Client: My target is an Hpt domain-containing protein from Ramlibacter humi: MKDTMPGCEGMLKLLALLPAPTRAQMVAMYRETLTSQLRSLQTAFEGFPGEELAPLVHKLAGSAAMMQDPDLSVPARAMERALRSGDGETAASHWPEVRAAAARTLVALEPF

My starting design is a 66-residue minibinder: SAEEEAERKADIFARALLEVTGDPERARRIRRKLLELFRRYGVDPRNPESQEEIQRRAFRDLFDFV

The two are predicted to dock like this:
């Protein structure tokens, strides 16, 4: 069932339905939010993995879900679930997937 | 009016979200939150300089809400 997420199709459709001024601000704010959240996650992951990671990943997953970005929200949710169940090894295995998805999202936002 | 502008701005994003998701419950939840934020920050069609900052703050807080 999880075989195809056409990249950021839902996000791009959402953005295309917005008037240009609203779209520009939403894109700017999502880019800023992603960049900030990823930096916080990277710092926490390198310093004190565990408890601090779950709330940070939760915010990232929620941001992506609202923006209709399942390429990012799905692996972020999986990482969150692993963290909340105490499975730090599985959570760490998801982090590269989350970073790669976020990088793809940021590229997809560039034309806006 | 300020109230009409707040409703108009909240409707813009909520309608787009409804169209993409087909999920009226989610669209209504997001609309409610955006309307609350626009009212709190005082969006006013007669003060265009402040509207960009108010909308930016509302979207920032919306990301924190979700």

How does it sit?

Consultant: The structures here are computed rather than measured, so every binding effect is a prediction. On binder helix 1, I12, F13, A16, L17, E19, V20 and T21 cover a patch around target L14, L17, P19 and Q68. On helix 3, F59 and F63 lie against target M26 and M29, E52 and Q55 hydrogen-bond to target Q25, and D64 forms a salt bridge with target K59.

Client: As a first step, how does E19W, F63W and V66W fare against the start?

Consultant: It is predicted to fare far worse. Originally, E19 touches target L17, V66 meets target G62 and M66, and F63 nestles among target M26, M29, Y30, T33, S63, M66 and M67. The variant has no reliable placement. Tryptophan may overfill the F63 site, but no mutation can be singled out.

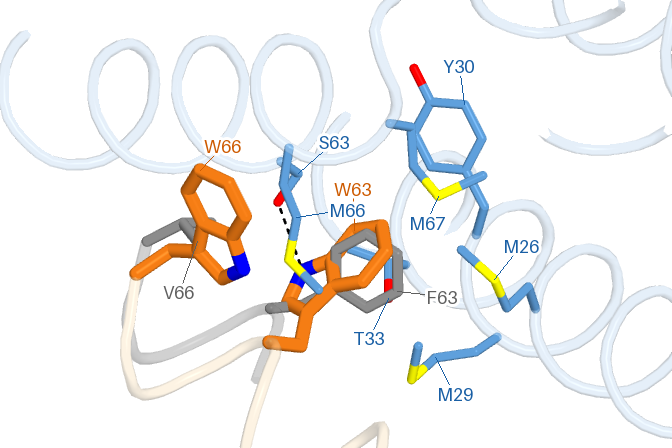
F63W and V66W near target M26, Y30 and M66, with old side chains gray, new ones orange and target residues blue. Here and below, any dashes link polar atoms that lie close in one sampled model; the text follows the consensus of the predictions, so the two can differ.

Client: Is I12E predicted to strengthen or weaken binding?

Consultant: Predicted to weaken it greatly. Glutamate keeps isoleucine's contact with target P19 and hydrogen-bonds to target T22, while binder K9 gains a bond to target Q25. However, binder E52 loses its backbone bond to Q25, and F59 leaves T22. The new bonds may not repay the cost of putting charge beside a nonpolar proline.

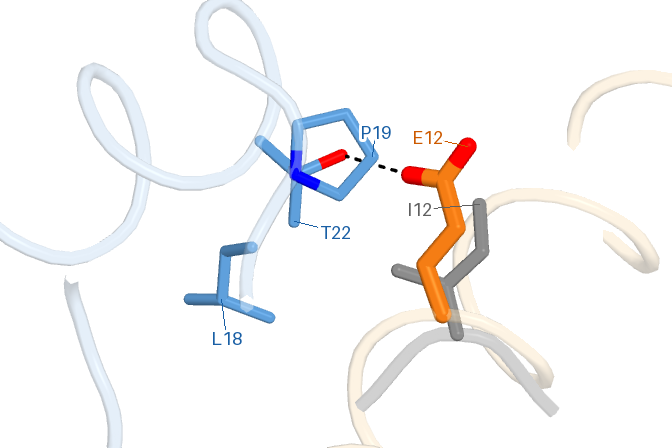
I12E beside target L18, P19 and T22.

Client: How do L17H, Q55L and L62F affect recognition of the target?

Consultant: Predicted recognition suffers badly. In the current lead, binder L17 touches target L14 and Q68, Q55 bonds to target Q25, and L62 meets target M66. The variant cannot be placed with confidence, so contacts cannot reveal the cause.

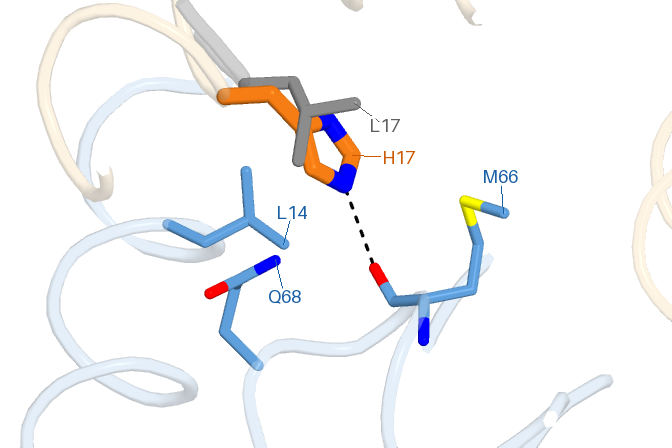
L17H beside target L14, M66 and Q68.

Client: How does A16W fare against the current lead?

Consultant: Far worse, by prediction. The small alanine rests against target L17, and with tryptophan no dependable complex emerges. The helix probably lies too close to the target for so large a ring.

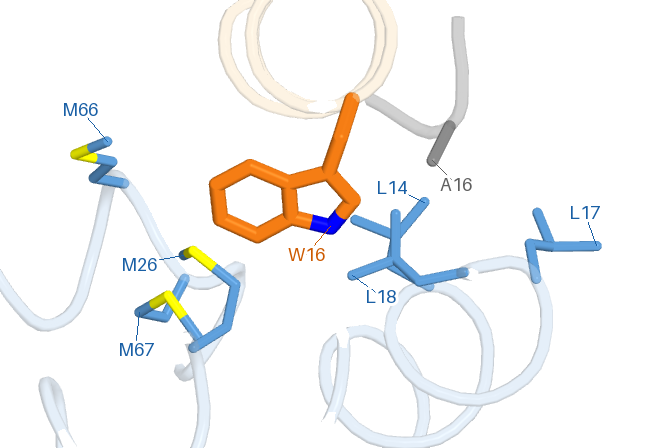
A16W with target L14, L17, L18 and M26.

Client: Should V20Y strengthen or weaken binding?

Consultant: It is expected to weaken it sharply. Valine touches target K13, L14 and Q68. Tyrosine trades L14 for target G10, and binder I12 picks up target T22. A compact branched side chain may simply fit better against that leucine.

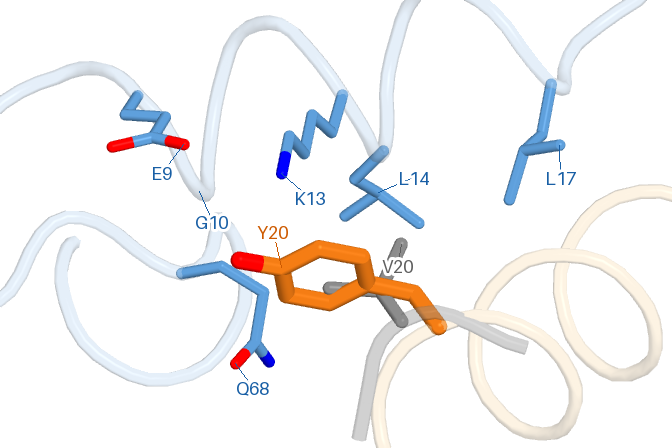
V20Y among target G10, K13, L14 and Q68.

Client: What does Q55L alone do to recognition?

Consultant: Modelled recognition suffers greatly. Leucine still touches target Q25 but cannot make glutamine's hydrogen bond, and binder L17 loses target L14. This suggests that Q25 prefers a polar partner.

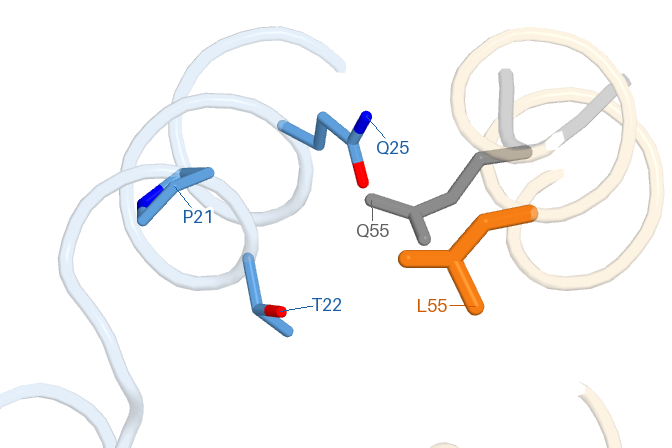
Q55L near target P21, T22 and Q25.

Client: How does the step with I30L, E52Q and D64W fare?

Consultant: It is predicted to fare far worse. Binder position 30 only grazes target M66 either way, and Q52 lacks the backbone bond to target Q25. W64 leans on target K59 without the salt bridge, while binder F13 and L17 both lose target L14. The missing charge pair is a plausible cause, though it is not isolated.

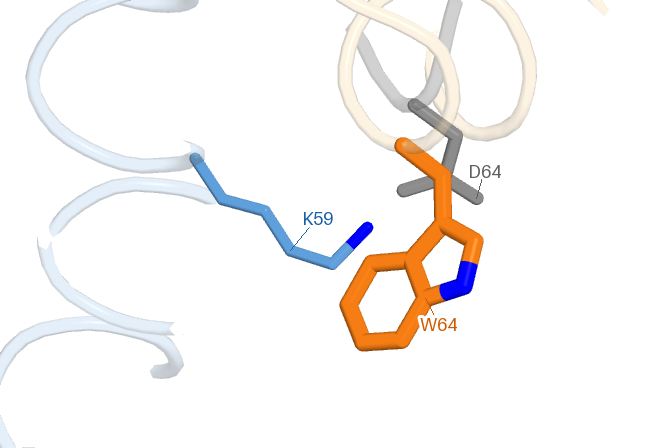
D64W beside target K59.

Client: Do F59L, R60I and D64E strengthen or weaken binding?

Consultant: They are predicted to weaken it severely. Beforehand, F59 spans target T22, Q25, M26 and M29, R60 touches M29, and D64 pairs with target K59. Afterwards, the binder's position is too uncertain to explain the loss.

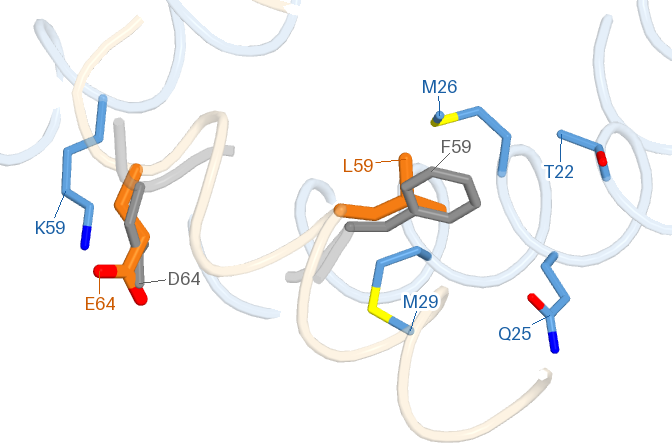
F59L and D64E, overlaid on the earlier design's pose, near target Q25, M26, M29 and K59.

Client: How does recognition respond to V20D, E52P and Q55Y?

Consultant: It suffers heavily in the prediction, which yields no trustworthy arrangement. Aspartate brings charge where valine meets target L14, while proline and tyrosine replace both residues that hydrogen-bond to target Q25. Any of these could contribute.

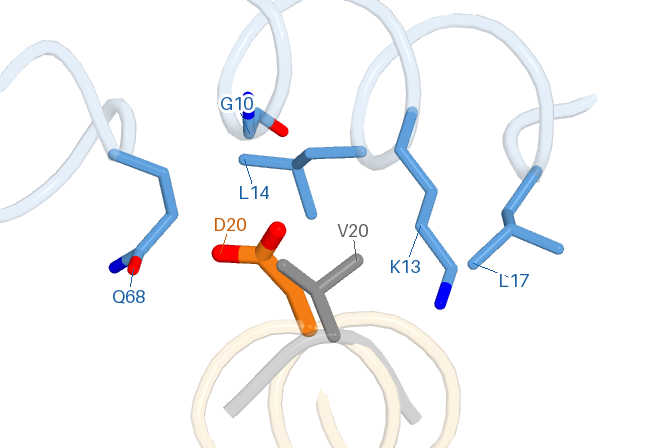
V20D, overlaid on the earlier design's pose, near target K13, L14 and Q68.

Client: How does T21S fare?

Consultant: It is predicted to fare better, and becomes the current lead. Threonine rests against target Q68, whereas serine, a methyl group smaller, hardly reaches it. Binder I30 now engages target M66, although binder L17 loses target L14. Trimming the side chain may let the binder settle more favorably.

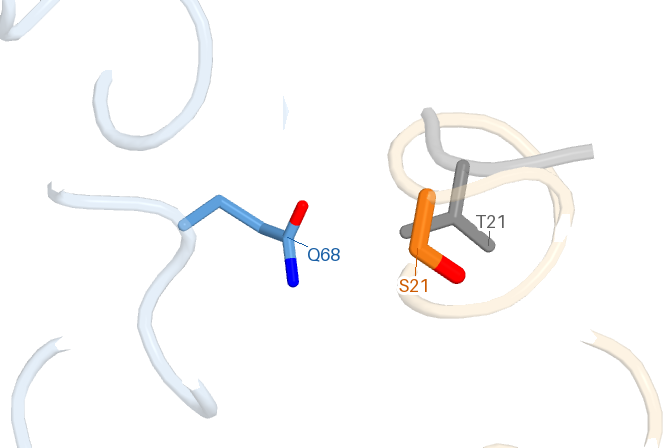
T21S beside target Q68.

Client: With T21S carried forward, do E19D, Q55F and V66A strengthen or weaken binding?

Consultant: They are predicted to weaken it greatly. Contact nearly vanishes at each site: position 19 with target L17, 55 with target Q25, and 66 with target G62 and M66. Binder F59 also loses target Q25 and M29, so the loosening looks widespread.

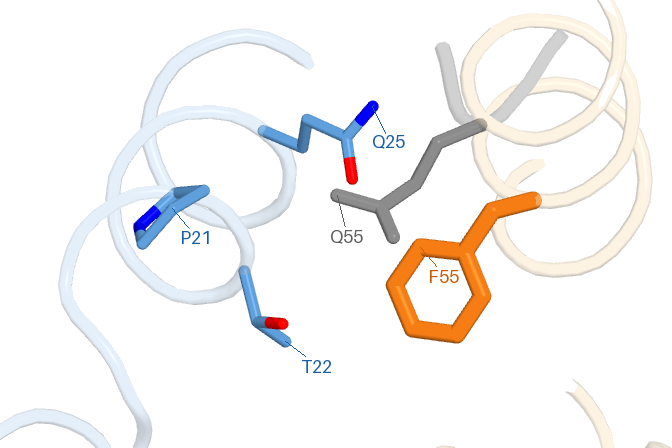
Q55F near target P21, T22 and Q25.

Client: What is the effect of Q55K on recognition?

Consultant: Predicted recognition suffers. Lysine stays against target Q25 but drops the hydrogen bond, and a new bond from binder E52 to Q25 apparently does not compensate. As with leucine, glutamine's neutral amide seems the better match.

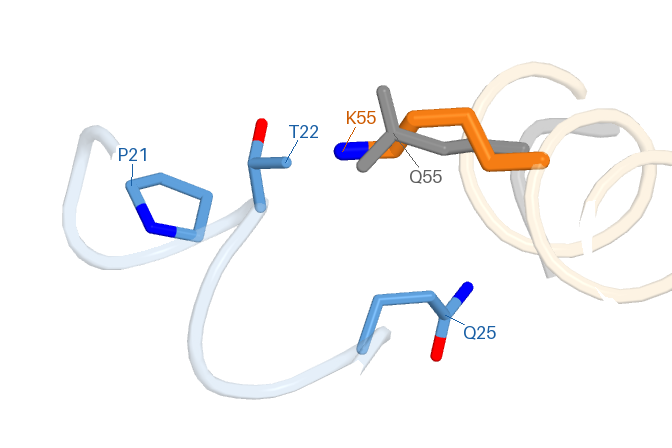
Q55K near target P21, T22 and Q25.

Client: How do E52H, Q55W and R56T fare together?

Consultant: Far worse, as modelled. The original E52 and Q55 bond to target Q25, and R56 lies against target M29. The variant finds no convincing placement, leaving the individual effects unknown.

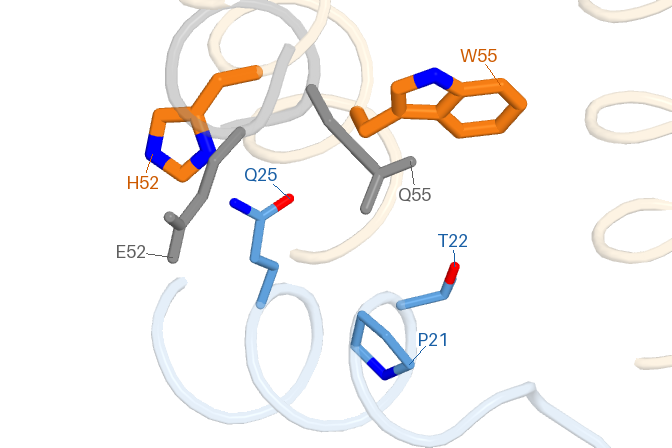
Q55W and E52H, overlaid on the earlier design's pose, near target P21, T22 and Q25.

Client: Would A16N, E19K and R56E strengthen or weaken binding?

Consultant: They are expected to weaken it sharply. A16 and E19 flank target L17 in the current lead, and R56 touches target M29. The new arrangement is uncertain. A larger polar residue beside that leucine could hurt, as could either charge reversal.

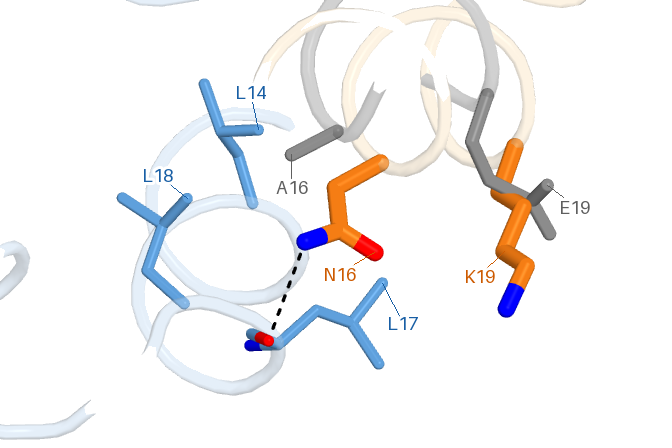
A16N and E19K beside target L14, L17 and L18.

Client: How does I12E affect recognition now that T21S is present?

Consultant: Predicted recognition again suffers badly. Glutamate retains target P19 and bonds to target T22. Binder K9 also bonds to T22, and A16 reaches target L18. Yet the E52 backbone bond and Q55 packing at target Q25 disappear, along with F59's contact with T22. In both backgrounds, this mutation seems to unsettle helix 3.

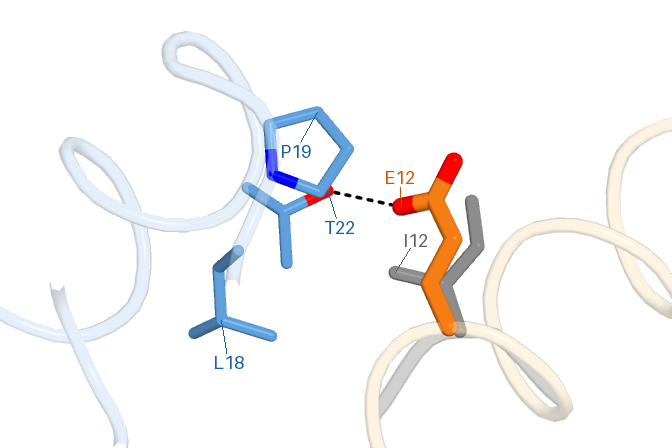
I12E with target L18, P19 and T22.

Client: How does the step with F38Y, A58V and F59L fare?

Consultant: It is predicted to fare better, and all three join the current lead. Binder positions 38 and 58 have no consistent target contact before or after. L59 keeps target Q25, M26 and M29 but gives up T22, and binder R56 loses M29. These contacts do not explain the gain. Packing within the binder might, but no single mutation earns the credit.

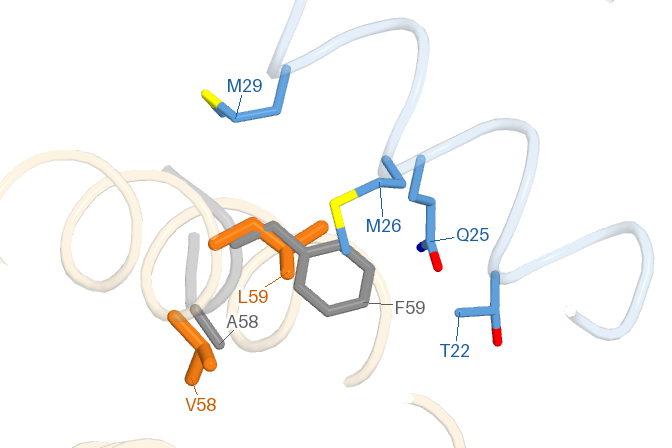
F59L and A58V near target T22, Q25, M26 and M29.

Client: Which design is best overall?

Consultant: The one carrying T21S, F38Y, A58V and F59L: SAEEEAERKADIFARALLEVSGDPERARRIRRKLLELYRRYGVDPRNPESQEEIQRRVLRDLFDFV

Its predicted binding is far better than the start's, and its interface is modelled with confidence.

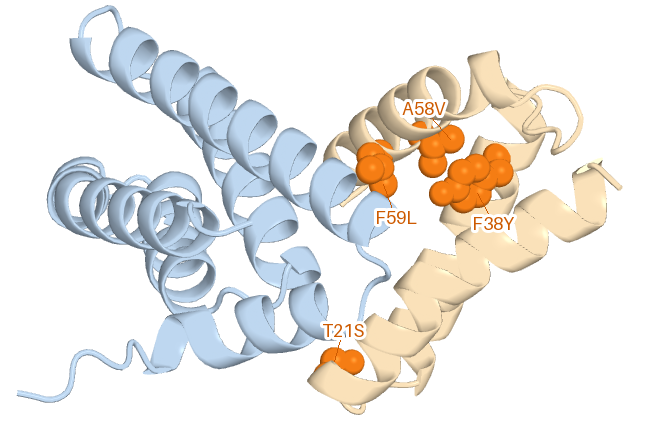
The final complex, with the target pale blue, the binder pale orange and side chains that differ from the start as orange spheres.

Client: What does this target want from a binder?

Consultant: The predictions favor well-fitted hydrophobic side chains over the target's methionines and leucines. Binder F63 sits among target M26, M29, M66 and M67, supported by binder F13, I30, L59, L62 and V66. On helix 1, they favor nonpolar I12, small A16, compact V20 and serine at 21.

At the edges, they favor keeping D64 opposite target K59, though it never changes alone, and Q55 opposite target Q25. The best design keeps that glutamine contact without its hydrogen bond, so the bond cannot be the whole explanation.

Avoid bulky aromatics at binder positions 16 and 20, glutamate at 12, and replacements for Q55. Added contacts alone do not ensure stronger predicted binding.